Biochemist: This site on a DUF4332 domain-containing protein from Cyanobacteriota mixes aromatic rings with polar and charged groups, spread over helices and loops. How does a nanobody cover such a surface and compensate for the water it displaces?

The target is: MTDDRPMTVEFLQPEEAAQVNAALLSSQEKFLVRVTIYGLRSLRQISEETGLKIEAITPDLVASWIQRDPSIHQQVEVDANFATFFSNLVVSSIQPLRQISEENNTAISELTVEQVIAWYERQAKRRVEQK

The starting nanobody is: EVQLVESGGGVVQPGGSLRLSCAASGFIDVLYGEYWYRQAAGIERELIASINDDGSTKYVDSVKGRFTISRDNSENTMYLQMNSLRAEDTGLYYCASYILLEGDNGLLTKYWGQGTLVTVSS

This is the structural model for those sequences.
């Protein structure tokens, strides 16, 4: 029996999700924030497992990790296609994370959810004001 | 409020071609990862083709070289071109996509179409 009901993907902890929901961001920007926050947790754990610096983590390593991450599997049916597109997004979040790290003089592994959200809100405000 | 609507199914002879469409409607912000599945009678629904947001595609071996997935982002429409059809391609064909809606707090949701029937018979 196939379940055709829409299935929403939430991969953040409840406290993190509440912070994102409250942010002054568009739906797409909130999704990117969710991915970036997931990146903080996932990239840190991958770095610990592999010994690699976060900046050296590849999409293949992220895809492998996502397919065995219990927090995603409990909330969404993860297939290889989801893992592929989502791993590319997670790796793409390294660039924002690097910028957030520089602006806060804080290592990527030490960044907070608040620092990530604030950075995205500043980017969103700049885009609106430049119109 | 989001609808995925498949069309283009029908009856065709072996060796023939069909082009399926999957049109998405609603207040859609972004479409991520688009998929075609098929379901033959008595069998679980099978993913057969996918296209990512960067345009890269994947196919199961049974359709490689015969089926081509593509998308038209300006119309929120995905296509499956099916060539060299075989009797074993008979089934219901469903599209699916991960979608962000405008105003939806950034929650990605997987939606399914209702399916379109493809029958390959002499």
């Amino acid at each position: 029996m196939t379940d055709d009901r829409p299935m929403t993907v939430e991969f953040l902890q409840p406290e993190e999700a509440a912070q994102v929901n409250a942010a002054l961001l568009s739906s797409q920007e909130k999704f990117l924030v969710r991915v970036t926050i997931y990146g903080l947790r996932s990239l840190r754990q991958i770095s610990e497992e592999t010994g690699l610096k976060i900046e050296a983590i590849t999409p293949d390593l992220v895809a492998s990790w996502i397919q065995r991450d219990p927090s995603i599997h409990q909330q969404v049916e993860v297939d290889a296609n989801f893992a592929t597109f989502f791993s590319n997004l997670v790796v793409s979040s390294i660039q924002p994370l690097r910028q957030i790290s520089e602006e806060n003089n804080t290592a990527i592994s030490e960044l907070t959810v608040e620092q990530v959200i604030a950075w995205y809100e500043r980017q969103a405000k700049r885009r609106v004001e430049q119109k | 409020e989001v609808q995925l609507v498949e069309s283009g199914g029908g009856v065709v002879q072996p060796g023939g071609s069909l082009r399926l469409s999957c049109a998405a409607s609603g207040f859609i912000d972004v479409l991520y990862g688009e998929y075609w599945y098929r379901q033959a009678a008595g069998i679980e629904r099978e993913l057969i083709a996918s296209i990512n947001d960067d345009g890269s595609t994947k196919y199961v071996d049974s359709v490689k070289g015969r089926f081509t997935i593509s998308r038209d982002n300006s119309e929120n429409t995905m296509y499956l071109q099916m060539n060299s059809l075989r009797a074993e391609d008979t089934g219901l064909y469903y599209c699916a996509s991960y979608i962000l809606l405008e105003g939806d707090n950034g929650l990605l949701t997987k939606y399914w179409g209702q399916g379109t029937l493809v029958t390959v018979s002499s």

Structural biologist: We can compare candidates with the template, the best design so far. Every structure and outcome here is computed, with no experimental confirmation. Mutations are always in the binder, and numbering runs sequentially along each chain, without an antibody scheme.

Biochemist: Suppose I claim that G33L makes a better binder. Do you agree?

Structural biologist: Yes, it is predicted to bind far better. Glycine at this CDR1 position makes no steady contact, whereas leucine rests against target N81, F82 and F85, probably filling a gap beside the rings. Binder Y35 also gains a hydrogen bond to target D79. This becomes the template.

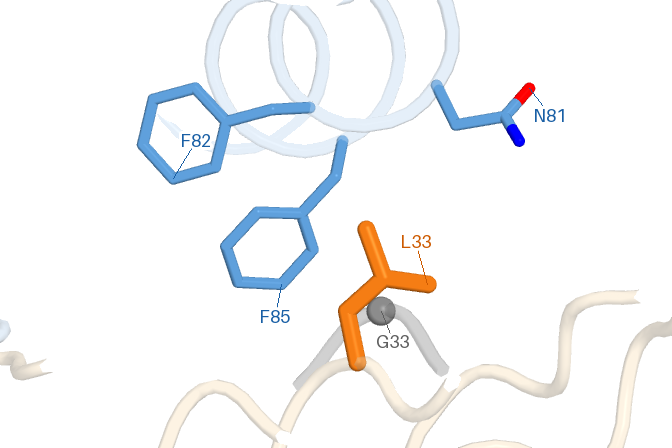
G33L beside target N81, F82 and F85, with the old side chain gray, the new one orange and target residues blue. Dashes in these pictures mark polar contacts in a single prediction; the discussion ignores those that don't recur across predictions.

Biochemist: What does L31I+L100V do to the interaction?

Structural biologist: It tightens the modelled interaction, and both mutations carry forward. Binder position 31 has no steady contact either way. In CDR3, the shorter V100 keeps target S27 and F31 but gives up Q28, while binder S50 and D104 gain hydrogen bonds to target N81 and S27, respectively. The loops may settle better, though neither mutation can be credited alone.

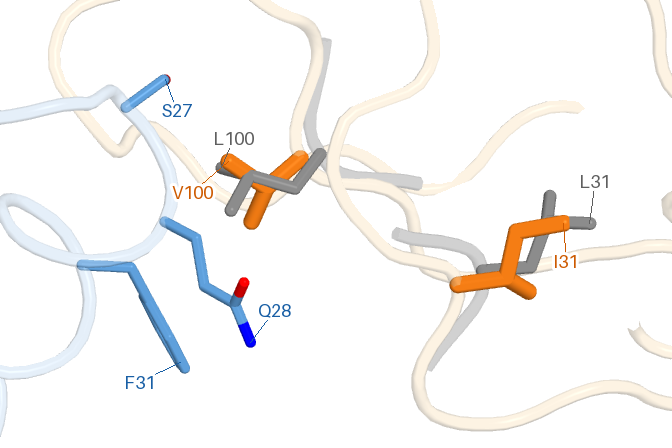
L31I+L100V with target S27, Q28 and F31.

Biochemist: Is D53E+L107I beneficial, detrimental or neutral?

Structural biologist: Neutral in the prediction, so the template stays. Binder D53 only grazes target F85, and glutamate finds no steady partner. Isoleucine at 107 keeps target T8 but loses R34, suggesting that this position has some latitude.

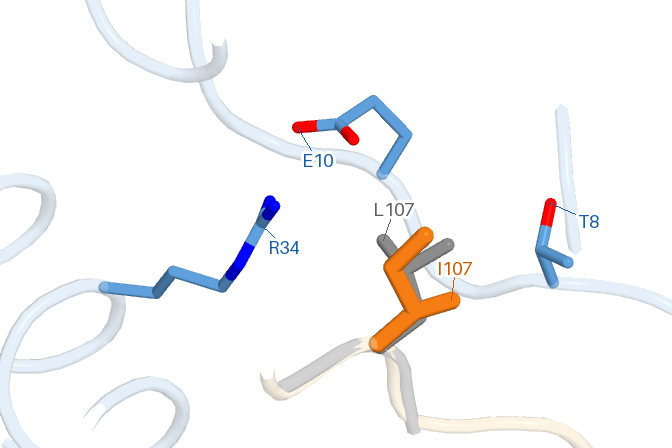
L107I with target T8, E10 and R34.

Biochemist: What is your verdict on Y32W+Y98L?

Structural biologist: Unfavourable; predicted binding goes down. Tryptophan keeps target F31 and F85 and adds L32, while leucine keeps target F82 but trades V9 for F85. Binder L33 loses target N81 and F82, and binder Y35 loses its bond to target D79. Reshaping these aromatics may disturb their neighbours, so both tyrosines stay.

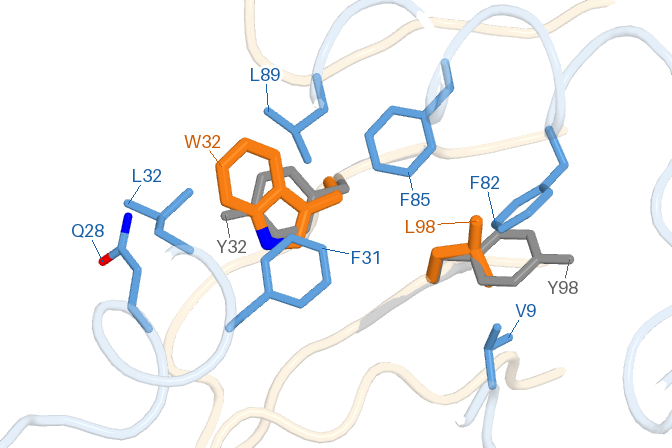
Y32W+Y98L with target V9, F31, L32, F82 and F85.

Biochemist: Is the G103Y candidate a stronger binder?

Structural biologist: No, it is expected to bind about as well, and glycine stays. Either residue merely brushes target S27, so the ring finds nothing to cover. The backbone of binder D104 loses its hydrogen bond to that serine without evident cost.

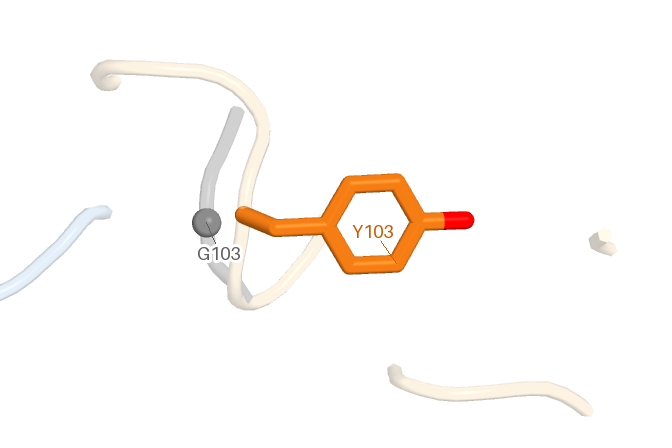
G103Y, with no target residue near enough to draw.

Biochemist: Would you tag D29Y+G103L as better, worse or a tie?

Structural biologist: Worse, by prediction, and it is set aside. Tyrosine still lies against target Q28 but loses the aspartate's hydrogen bond to its backbone. Leucine, like glycine, only skims target S27. Binder V30 also loses target Q28, and binder L107 loses target R34. Bulk at 29 may be responsible, but the pair leaves that open.

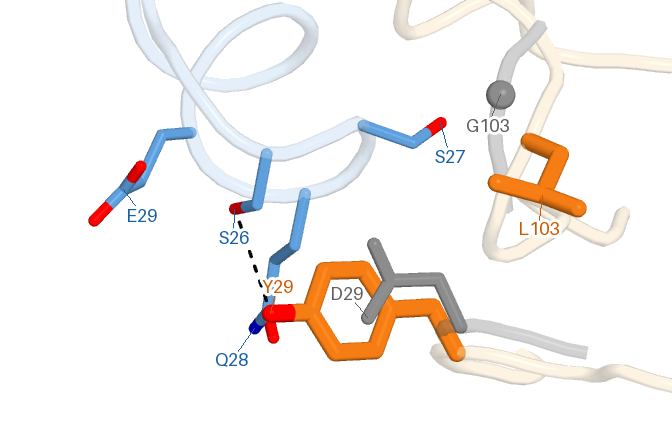
D29Y+G103L with target S26, S27, Q28 and E29.

Biochemist: Agree or disagree: Y32F+L108V binds better than the template.

Structural biologist: Disagree; it is predicted to bind worse. Phenylalanine retains target F31 and F85. Valine keeps the backbone hydrogen bond with target V9 and the contacts with F31 and F82, and now also packs against V9. However, binder L33 loses its packing on target N81, and binder S50 its hydrogen bond there, so the cost may be indirect. Neither mutation is kept.

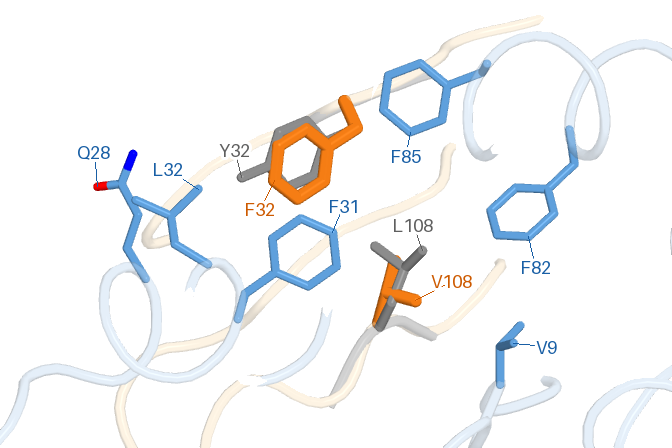
Y32F+L108V with target V9, F31, F82 and F85.

Biochemist: How does Y32F+L108T affect the interaction?

Structural biologist: It greatly loosens the modelled interaction and is dropped. Binder F32 again holds its contacts, but threonine loses the backbone bond with target V9 and the packing against F31 and F82, and the pose shifts. Only position 108 differs from the previous candidate. Threonine resembles valine in shape, so its hydroxyl probably suits this greasy patch poorly.

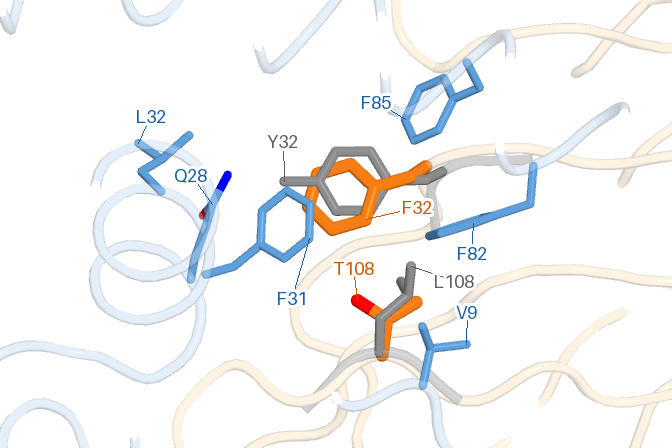
Y32F+L108T with target V9, F31, F82 and F85.

Biochemist: Which label fits Y98F: beneficial, detrimental or neutral?

Structural biologist: Neutral, as computed. Without its hydroxyl, the ring still meets target F82 and exchanges V9 for V76. The hydroxyl therefore seems dispensable, although the template keeps tyrosine.

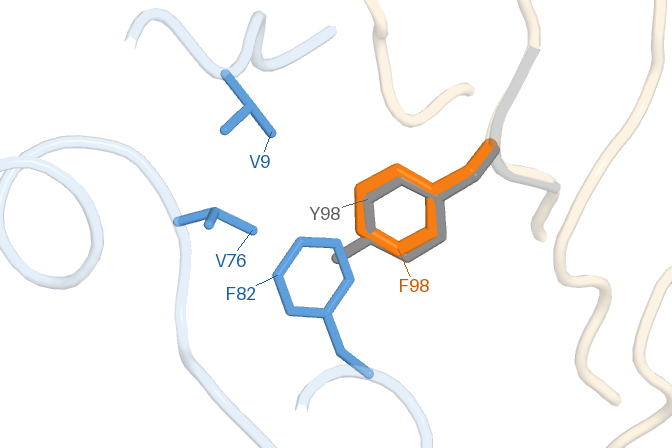
Y98F with target V9, V76 and F82.

Biochemist: How would you judge D29S?

Structural biologist: Neutral; predicted binding is flat, and the template is unchanged. Serine gives up packing against target Q28 but preserves the hydrogen bond to its backbone. That bond apparently needs no negative charge.

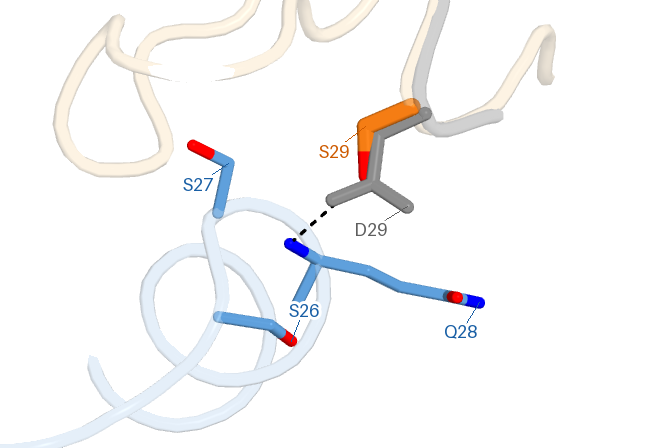
D29S with target S26, S27 and Q28.

Biochemist: Does D29S+E34Q give a stronger binder?

Structural biologist: Yes, stronger in the prediction, and it becomes the template. Serine behaves as before, and since it ties alone, the comparison points to E34Q. Neither glutamate nor glutamine there touches the target steadily, so contacts don't explain the gain. Removing the charge might favour the binder's local conformation.

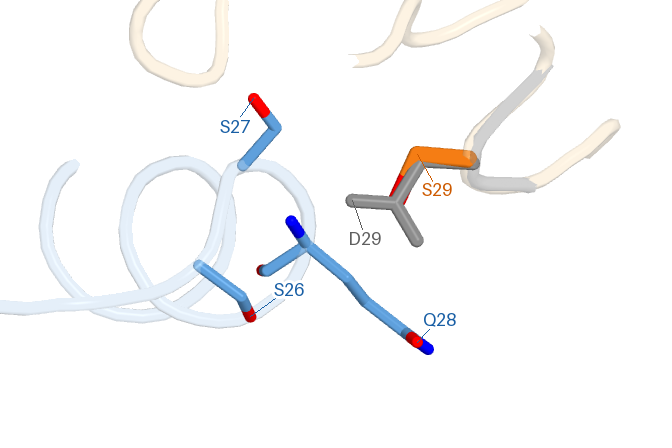
D29S beside target S26, S27 and Q28.

Biochemist: Better, worse or a tie for T57I+K110L?

Structural biologist: A predicted tie, so neither is kept. Binder position 57 has no steady contact before or after. Position 110 bonds to target M7 backbone to backbone, which leucine can do just as lysine does. Binder K58 loses a hydrogen bond to target T84, with no apparent net penalty.

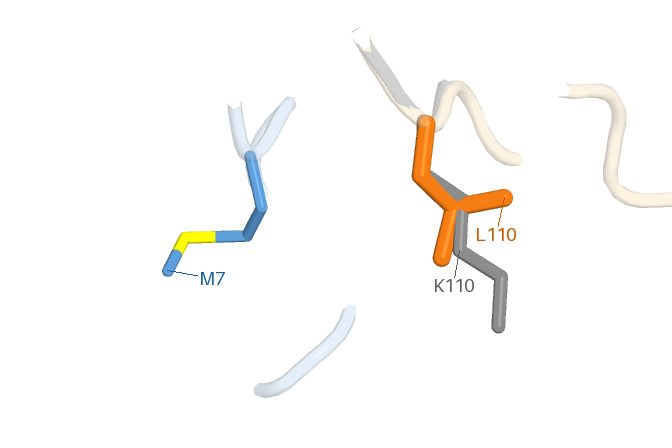
K110L with target M7.

Biochemist: Say I claim that D53K+L107Y beats the template. Do you agree?

Structural biologist: I disagree; computed binding is about equal, and the template stands. Lysine swaps a glancing contact with target F85 for one with Q28. Tyrosine lies against target T8 and R34 as leucine does, suggesting room for a ring but little reward. Binder S29 loses its bond to target Q28.

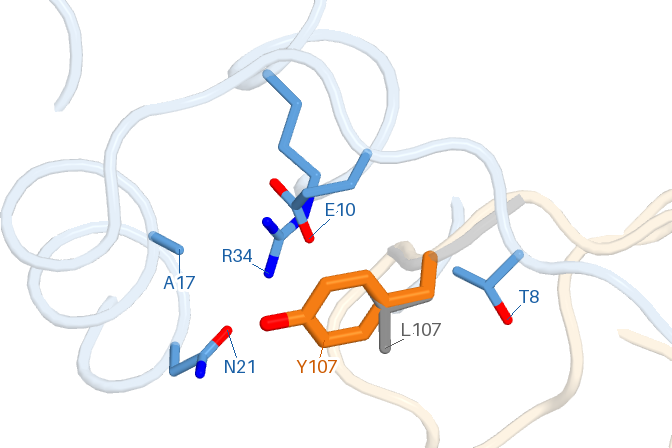
L107Y with target T8, E10, N21 and R34.

Biochemist: What happens to the interaction with E102D+L107I?

Structural biologist: Nothing notable; the modelled interaction holds, as does the template. Either acid at binder position 102 scarcely reaches target S27, so shortening it probably matters little. Isoleucine again keeps target T8 and lets go of R34.

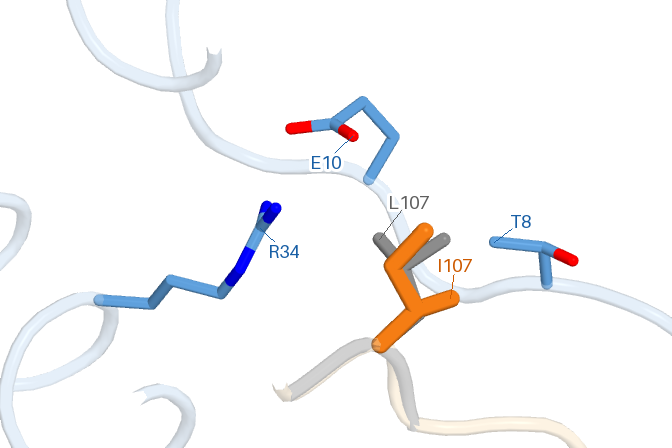
L107I beside target T8, E10 and R34.

Biochemist: Would you call G106N+L108W beneficial, detrimental or neutral?

Structural biologist: Strongly detrimental in the prediction, so it is discarded. Asparagine presses against target K30, which glycine only grazes. Tryptophan keeps the backbone bond with target V9 and extends its packing from F31 and F85 to F11, F82 and F86. Yet binder S29 loses its bond to target Q28, and binder L33 and Y98 lose target N81 and V9, respectively. Added bulk at either position may push other parts of the interface apart.

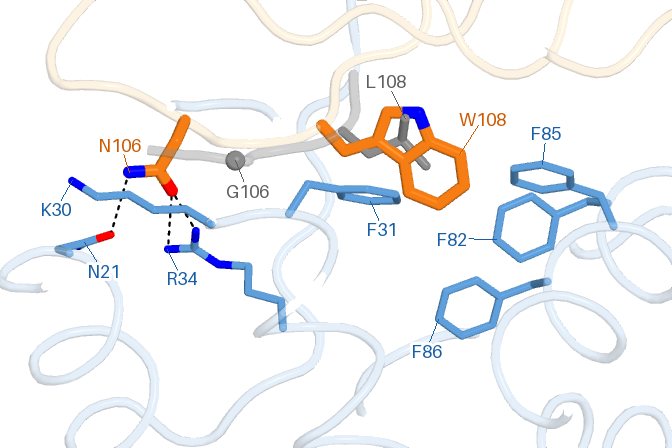
G106N+L108W with target K30, F31, F82, F85 and F86.

Biochemist: What verdict does S29H+N105W get?

Structural biologist: Unfavourable; predicted binding falls sharply, and neither is kept. Histidine touches and hydrogen-bonds to target Q28, replacing serine's bond to the backbone. Tryptophan retains the contact with target N21 and the backbone bond to R34, but loses asparagine's hydrogen bond to K30. Binder Y98 also loses target V9. Small polar residues may fit these spots better, though the two effects can't be separated.

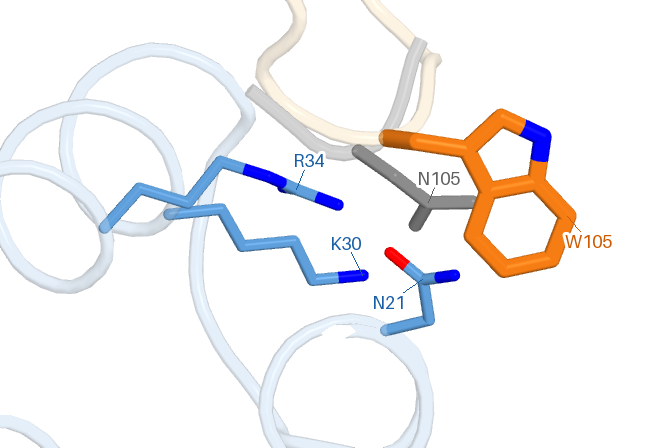
N105W with target N21, K30 and R34.

Biochemist: Which design ranks highest overall?

Structural biologist: The one carrying D29S+L31I+G33L+E34Q+L100V. It is predicted to bind far better than the start, with a confidently modelled interface.

Its sequence is: EVQLVESGGGVVQPGGSLRLSCAASGFISVIYLQYWYRQAAGIERELIASINDDGSTKYVDSVKGRFTISRDNSENTMYLQMNSLRAEDTGLYYCASYIVLEGDNGLLTKYWGQGTLVTVSS

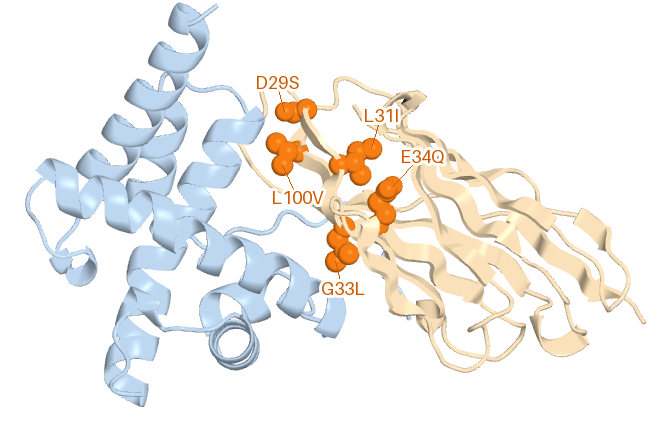
The whole final complex, with the target pale blue, the binder pale orange and side chains that differ from the start as orange spheres.

Biochemist: So what does this target want from a binder?

Structural biologist: The predictions favour a fitted hydrophobic surface over target V9, F31, F82 and F85. The binder supplies it with leucines at 33 and 108, aromatic rings at 32 and 98, and V100, which arrives together with I31. Around that, the backbones of binder 108 and 110 pair with target V9 and M7, while binder Y35, S50 and N105 hydrogen-bond to target D79, N81 and K30, respectively. A small polar residue suits binder position 29, and alongside serine there, glutamine is preferred to glutamate at 34.

Binder positions 53, 57, 102, 103, 107 and 110 tolerate substitutions without gain. The predictions argue against leaving glycine at 33 or placing polar threonine at 108. More tentatively, since the mutations come in pairs, they disfavour extra bulk at 29, 105, 106 or 108, and altering 32 together with 98 or 108. A larger side chain can touch more of this target while the design's predicted binding still falls.